# A nanobody against a Puppervirus helix-turn-helix protein

The starting design was a 115-residue nanobody that met its target, a helix-turn-helix DNA binding domain protein from Puppervirus, with all three CDR loops and part of its framework. Structures and effects on binding were all computed, not measured. Residues are numbered sequentially along each chain, not by an antibody scheme.

Target: MTPPRARTTDPETSHFAAPDNPTRLAQRLALLRAYRGSSRPLCDADAAARAGLTSEDGAWKRCSDLRAEGLVEFVLDSHGHALKVGGPRGRLVRISRITAAGRAYLRGR

Starting binder: EVQLVESGGGLVQTGDSLRLSCAASGSISSNAPPAWFRQAPGKQRELVARVNRYVPNEYADFAKVRFTISRDTAKQTVYLQMSSLRPEDTAVYYCAVNEDDRMYWGQGTQVTVSS

Predicted complex (target, then binder):
Amino acid sequence: MTPPRARTTDPETSHFAAPDNPTRLAQRLALLRAYRGSSRPLCDADAAARAGLTSEDGAWKRCSDLRAEGLVEFVLDSHGHALKVGGPRGRLVRISRITAAGRAYLRGR
Amino acid sequence: EVQLVESGGGLVQTGDSLRLSCAASGSISSNAPPAWFRQAPGKQRELVARVNRYVPNEYADFAKVRFTISRDTAKQTVYLQMSSLRPEDTAVYYCAVNEDDRMYWGQGTQVTVSS
């Protein structure tokens, strides 16, 4: 299955994927603060736990949105692949960290 | 399914300027933040610059003064303007986007800066 087509032209004023409701905004900010407050990169599950989110809150989708917006980024190996480390359940998981843009985003809040 | 093609690399001398281009094809959302990375032999791939929508564009410390990233969303093209090039800027430069939690990379364009 192919992913949805991107538009060939996007206006310079395209909205960012901002949360439109207070709950979604609060979840995004809590996750960003979790990444900012950690001395090490976090997998989605650990970021969610620190942010007080459950799987029912769609925490992994919120983390994915932050990555798509450039506020959080995967830690990469030397070949550009997402680095995988041992996770909470003994499985390999990808880890992420807050970007400079994510830190700046929080400062404006 | 996203395809990224870099161009504009080459051999230049210290102090020269160079503009890299990255053309994107396929399905990319307007929110996917395009970025430039670079990798010198034996080194880890590192961020050079990223286009952001909420805050000013992000730059690595070595790039903050000398490089400018820009995006033409109408053409699905990302540019990296590099000035005051130095031998330590020698690397393969890669265009990248994160779409649906997958990192997409171009094939890279070589930039070589001689003294």

CDR1 rested on target F16 and A68. CDR2 reached from target F16 and E69 to the helix carrying A100, A101 and Y105, and paired its R50 with target E73. In CDR3, D101 formed salt bridges with target R67 and R94. Framework residues F37, Q39, R45 and W105 lay along the target loop from L76 to G80.

Each round mutated the best design so far, the incumbent, and was compared with it.

## The three CDR loops

Round 1 tried S29P in CDR1, where the serine had no stable contact with the target. The S29P variant was predicted to lose affinity and was dropped. The proline made no lasting contact either, but the pose shifted and framework Q44 came against target S78. Proline restricts the backbone, so the effect may have come through loop shape.

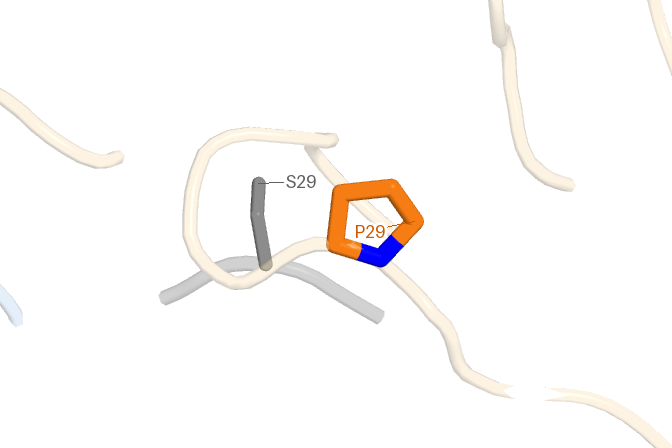
S29P, with no target residue near enough to draw; close-ups show old side chains in gray, new ones in orange and target residues in blue. Throughout, dashed lines are the polar contacts of just the one model drawn; a bond that most other predictions lack is treated as absent in the text.

Round 2 combined P33A + N52R + R53K + E99Q. P33 had packed against target A68 and R53 against F16, while N52 grazed target E69, G70 and A101, and E99 had no regular partner. Predicted binding of this mutant was greatly diminished. No reliable pose emerged, and the loss could not be assigned to any one mutation.

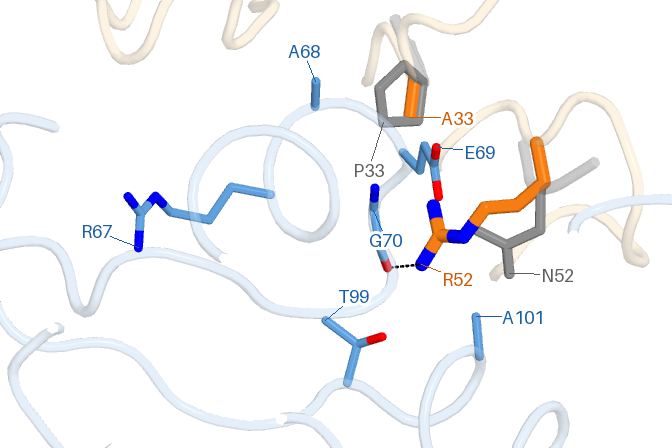
P33A and N52R near target R67, A68, E69, G70, T99 and A101.

Round 3 made M103P in CDR3, where the methionine only brushed target L76 and G80. The takeaway for M103P: modelled binding deteriorated sharply, and the binder could not be placed with confidence. Such light contacts hardly explain that. Proline may have distorted the backbone between D101 and W105, both of which engaged the target.

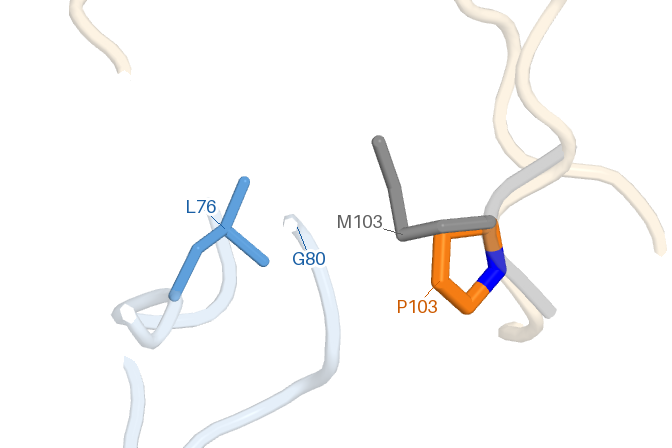
M103P, laid onto the earlier design's pose, with target L76 and G80.

Round 4 brought S27V + N52Y + V55L + E58S. S27 had no persistent contact, and N52 skimmed target E69, G70 and A101. V55 packed on target A101, while E58 lay against A100 and hydrogen-bonded to its backbone. The predicted hold on the target became far looser, with no dependable pose. Larger side chains at 52 and 55 may have crowded the interface, but neither was isolated.

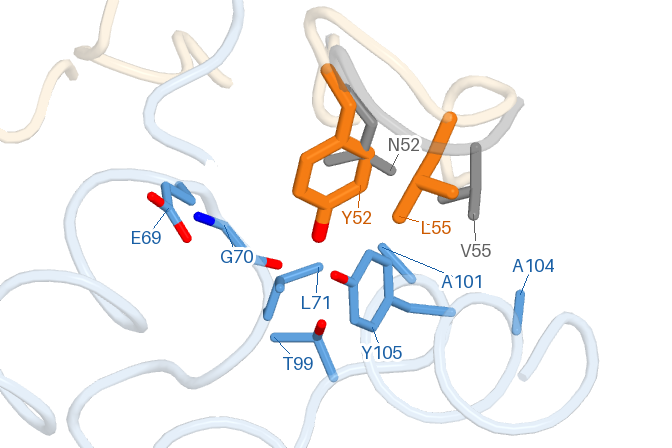
V55L and N52Y, laid onto the earlier pose, near target E69, G70, A101, A104 and Y105.

Round 5 tested R53H + Y54W + N98S + D101Q. R53 had leaned on target F16. Y54 had packed among target F16, E69, L71 and Y105, with hydrogen bonds to E69 and the A17 backbone. N98 was just within reach of target R67 and F74. D101, besides its salt bridges, touched target F74 and hydrogen-bonded to S64 and, by a backbone bond, to R94.

With these mutations, the binder was expected to bind much less tightly, and its placement became uncertain. Removing a negative charge beside the target arginines is a plausible cause, though not a demonstrated one.

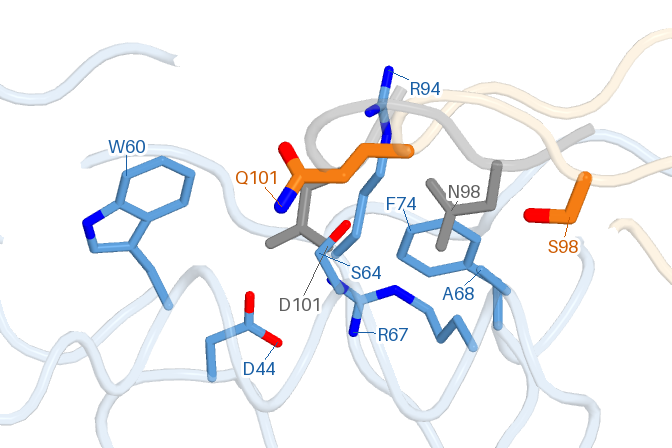
D101Q and N98S near target D44, S64, R67, F74 and R94.

## CDR2 beside target E73 and the A100 helix

Round 6 introduced N52T alone, replacing the asparagine that grazed target E69, G70 and A101. The N52T variant gained predicted affinity and became the incumbent. Threonine packed against target A101, probably because its compact, methyl-bearing side chain suited an alanine surface better than a polar amide did.

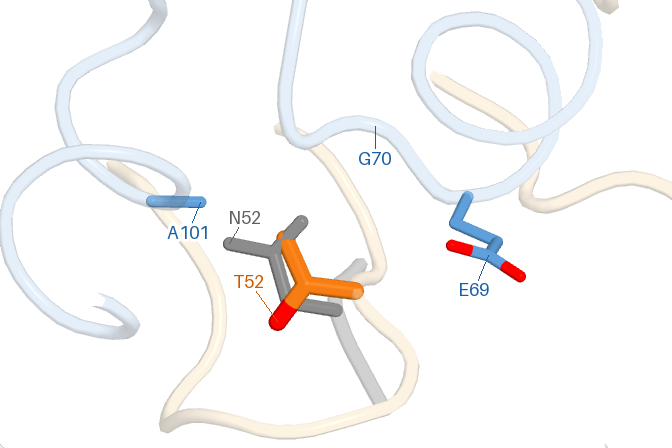
N52T with target E69, G70 and A101.

Round 7 tried V55W. In the incumbent, the valine sat against target A101, A104 and Y105. For the V55W mutant, computed binding was severely diminished and no credible pose remained. Those target residues lie on one face of a helix, and an indole ring was probably too bulky to fit between that face and CDR2.

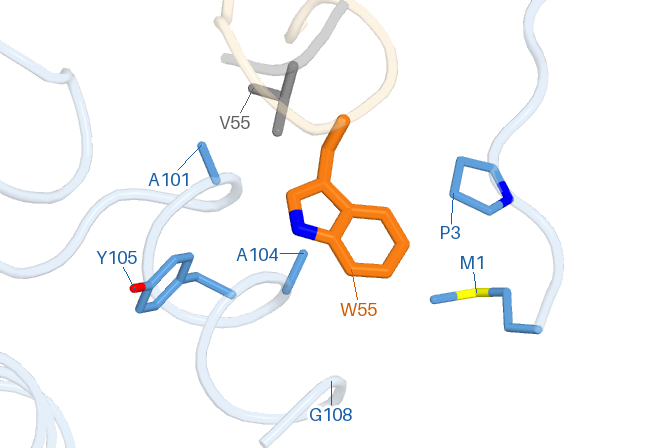
V55W near target M1, P3, A101, A104, Y105 and G108.

Round 8 made E58M, where the glutamate now simply packed against target A100. The takeaway for E58M: predicted binding deteriorated badly, leaving no trustworthy pose. That contact alone does not explain the loss. A100 begins a helix, however, and the exposed backbone NH groups at a helix's start tend to favor a carboxylate, which methionine lacks.

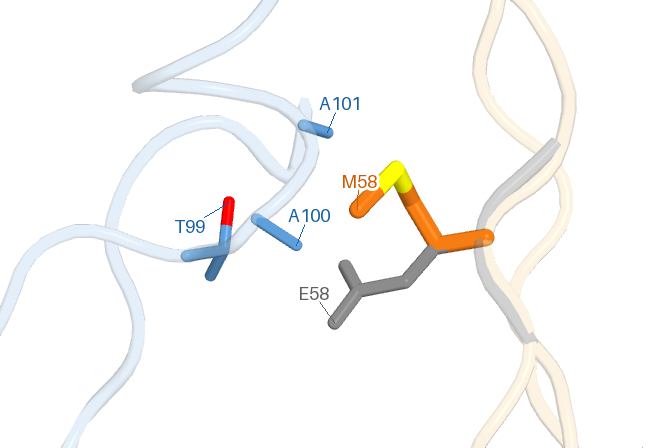
E58M, laid onto the earlier pose, with target T99, A100 and A101.

Round 9 applied R50P to the arginine that formed a salt bridge with target E73. The modelled hold became much looser, and the complex had no well-defined arrangement. Proline cannot pair with a glutamate and may also have disturbed the binder's strand leading into CDR2.

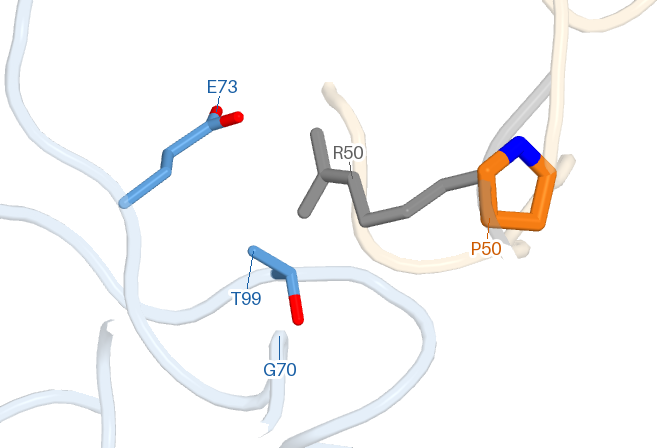
R50P, laid onto the earlier pose, with target G70, E73 and T99.

## Contacts with the target's two helices

Round 10 combined P33L + V55Y + E58D + D101E. P33 had touched target A68, V55 the A101, A104 and Y105 patch, and E58 A100. D101 still engaged target S64, R67, F74 and R94. With this set, the binder was expected to bind far less tightly, and no convincing pose was found. Both acids kept their charge but changed their reach, while positions 33 and 55 grew, so either geometry or crowding could have been responsible.

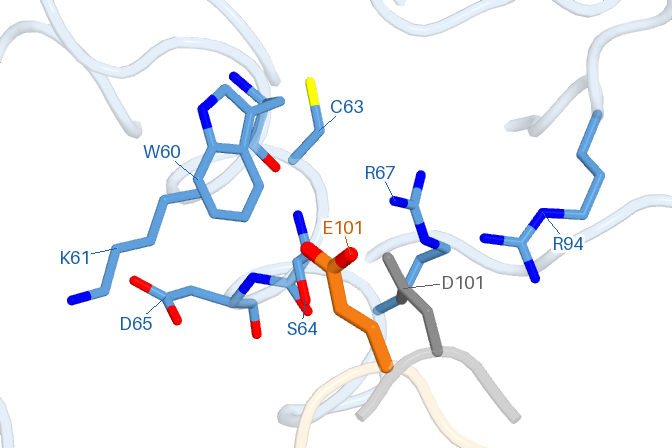
D101E, laid onto the earlier pose, near target K61, S64, D65, R67 and R94.

Round 11 tried R53P + Y54R + N98K + D101T. In the incumbent, R53 formed a salt bridge with target E69, and Y54 hydrogen-bonded to E69 while packing on it, L71 and Y105. N98 brushed target R67 and F74, and D101 had the same partners as before. This variant lost a great deal of predicted affinity and had no reliable pose. Adding a lysine and removing an acid near target R67 may have been electrostatically costly, but the CDR2 mutations could equally have mattered.

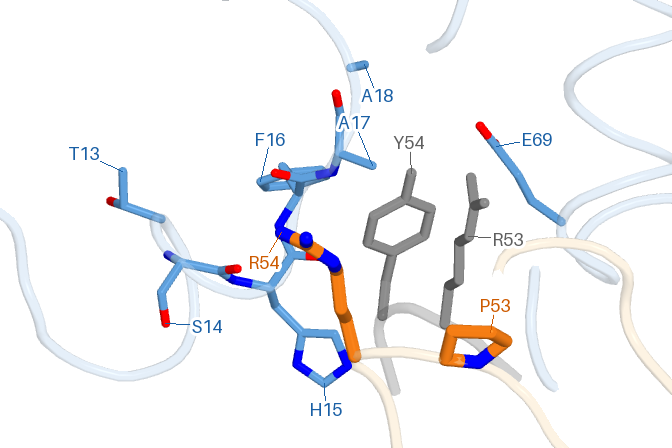
Y54R and R53P, laid onto the earlier pose, near target H15, F16, A17 and E69.

Round 12 made V55I, adding one carbon to the valine that packed on target A101, A104 and Y105. Predicted binding of the V55I mutant was diminished, and the N52T design stayed the incumbent. Isoleucine kept target A101 and A104 but lost Y105, and binder Q44 came against target S78. Together with V55W, this suggested a snug site with little room beyond valine.

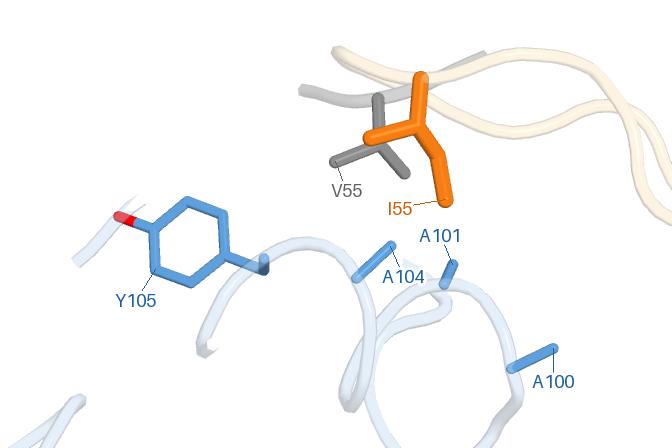
V55I with target A100, A101, A104 and Y105.

Round 13 introduced P33V in CDR1, where the proline had rested on target A68. The takeaway for P33V: predicted binding improved, and the mutation joined N52T in the incumbent. V33 made a backbone-to-backbone hydrogen bond with target A68 and packed on E69. Proline has no backbone NH, so restoring that donor probably helped.

Elsewhere, binder N31 settled on target E69 and R50 on G70, while F37 lost target L76 and D101 drew near the like-charged target D44.

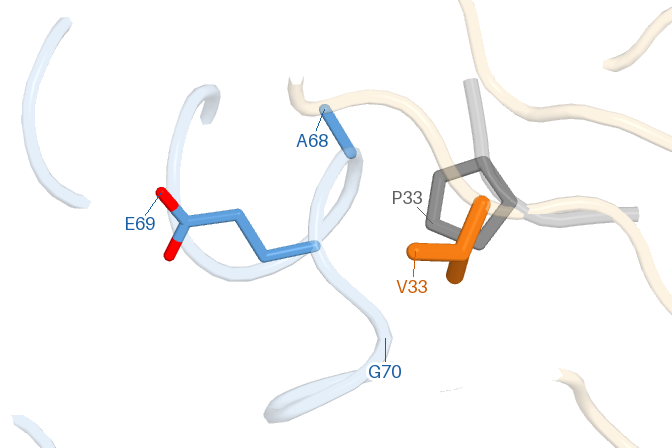
P33V with target A68, E69 and G70.

## The CDR2 side chains

Round 14 tested E58F. The glutamate now packed on target A100 and hydrogen-bonded to the backbone of A101. The predicted hold became far looser, with no dependable pose. A phenyl ring cannot make that hydrogen bond, and the result again pointed to a preference for a carboxylate at the start of this helix.

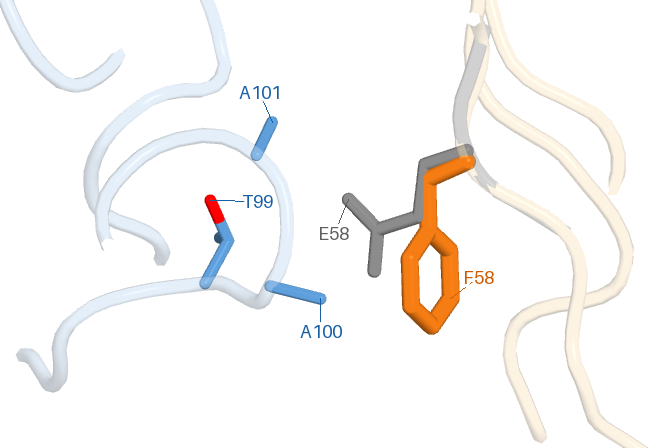
E58F, laid onto the earlier pose, with target T99, A100 and A101.

Round 15 made Y54F, removing the hydroxyl from a tyrosine that hydrogen-bonded to target E69 and packed on E69, L71 and Y105. With Y54F, the binder was expected to bind about as tightly, and the incumbent kept its tyrosine. Phenylalanine retained only the packing on target Y105. The hydroxyl thus seemed to add little, and the ring may have been enough.

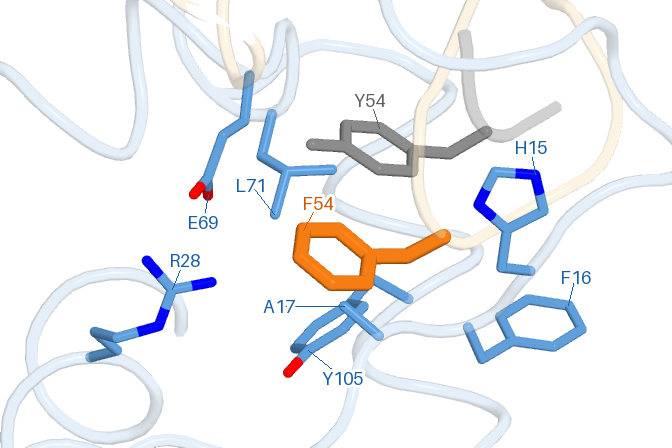
Y54F near target F16, A17, R28, E69, L71 and Y105.

Round 16 tried E58H on the glutamate lying against target A100 and bonded to the A101 backbone. The E58H variant suffered a large loss of predicted affinity and could not be placed reliably. Histidine can form hydrogen bonds, so polarity alone appeared insufficient. Like methionine and phenylalanine, it lacked glutamate's charge and shape.

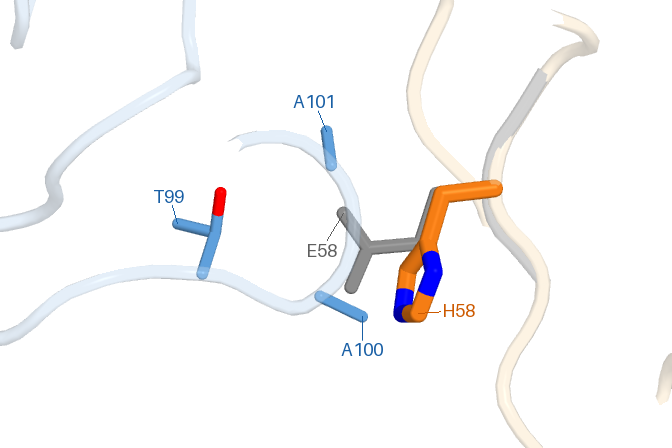
E58H, laid onto the earlier pose, with target T99, A100 and A101.

Round 17 made R50K, where the arginine packed on target G70 and paired with E73. For this mutant, computed binding was greatly diminished and the pose became uncertain. Lysine preserved the positive charge, which suggested that the site also needed arginine's reach or its flat guanidinium group.

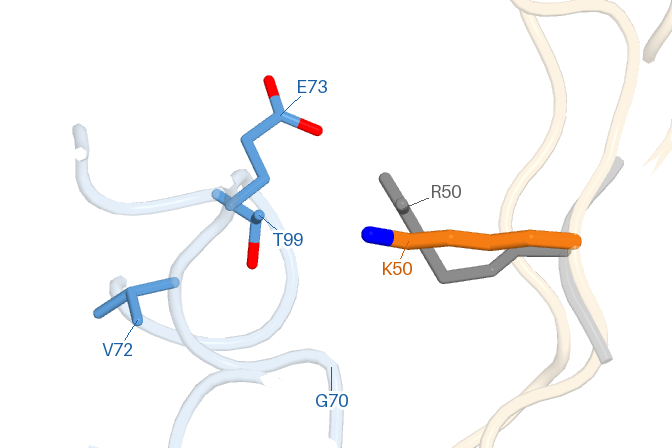
R50K with target G70, V72, E73 and T99.

## CDR1 and CDR2 along target A68 to E73

Round 18 combined S29P + N31S + A32V + V33A. S29 had no stable contact, N31 packed on target E69, and A32 grazed A68. V33 packed on target E69 and shared a backbone hydrogen bond with A68. The takeaway for this set: modelled binding improved, and all four mutations were carried forward.

A33 kept the contacts of V33, consistent with the backbone mattering more than the side chain. S31 only brushed target A68 and E69, V32 skimmed A68, P29 had no lasting partner, and Y54 lost target L71. These contacts do not explain the gain. Loop shape may, but no single mutation can be credited. S29P alone had lowered predicted binding in round 1, so its effect was either outweighed here or dependent on context.

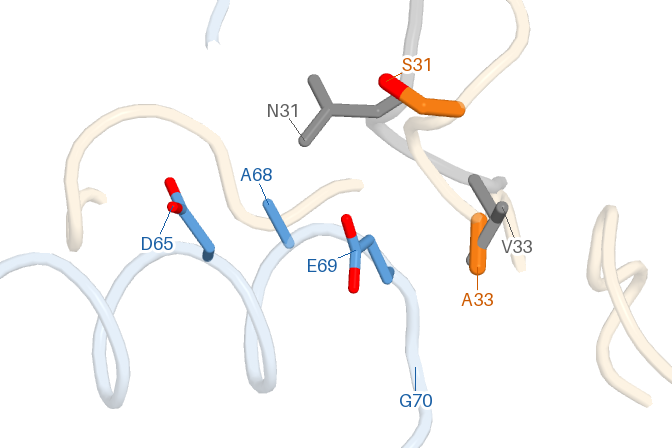
V33A and N31S near target D65, A68, E69 and G70.

Round 19 applied R50Q to the arginine that still lay on target G70 and paired with E73. The predicted hold became much looser, and the mutation was dropped. Glutamine only grazed target G70 and made no salt bridge. With proline and lysine also unfavorable, the site seemed to need both the charge and the shape of arginine.

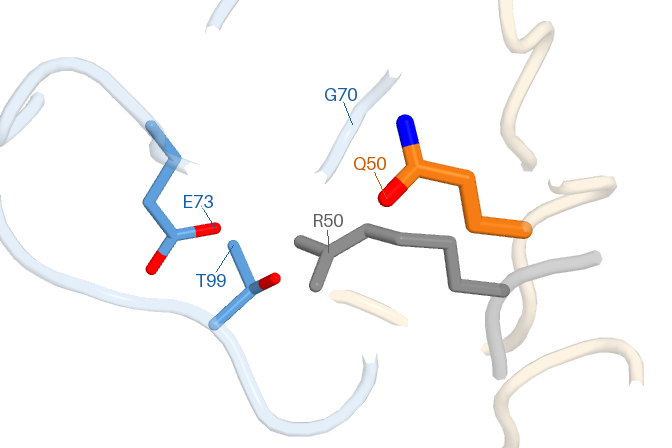
R50Q with target G70, E73 and T99.

## What this target wants from a binder

The best design was that of round 18, carrying S29P + N31S + A32V + P33A + N52T relative to the start. It was predicted to bind far better than the starting nanobody, with a confidently modelled interface.

Final binder: EVQLVESGGGLVQTGDSLRLSCAASGSIPSSVAPAWFRQAPGKQRELVARVTRYVPNEYADFAKVRFTISRDTAKQTVYLQMSSLRPEDTAVYYCAVNEDDRMYWGQGTQVTVSS

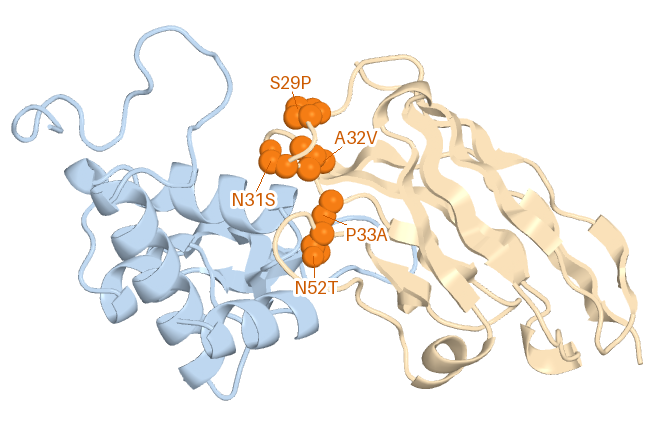
The final complex, with the target in pale blue, the binder in pale orange and side chains that differ from the start as orange spheres.

The predictions favored arginine at binder position 50, facing target E73, and glutamate at 58, at the start of the A100 helix. Every single substitution tried at either position was very costly. Against that helix's alanines they favored compact side chains, threonine at 52 and valine at 55. At 54, tyrosine and phenylalanine served about equally beside target Y105. At 33, they favored alanine or valine, whose backbone could hydrogen-bond to target A68.

Binder D101 sat among target S64, R67, F74 and R94, and framework F37, Q39, Q44, R45 and W105 lined the target loop from L76 to G80. These are reasonable to keep, although D101 was changed only alongside other mutations and those framework residues were never varied.

The predictions argued against anything larger than valine at 55, against proline at 50 or 103, and against assuming that lysine can stand in for arginine.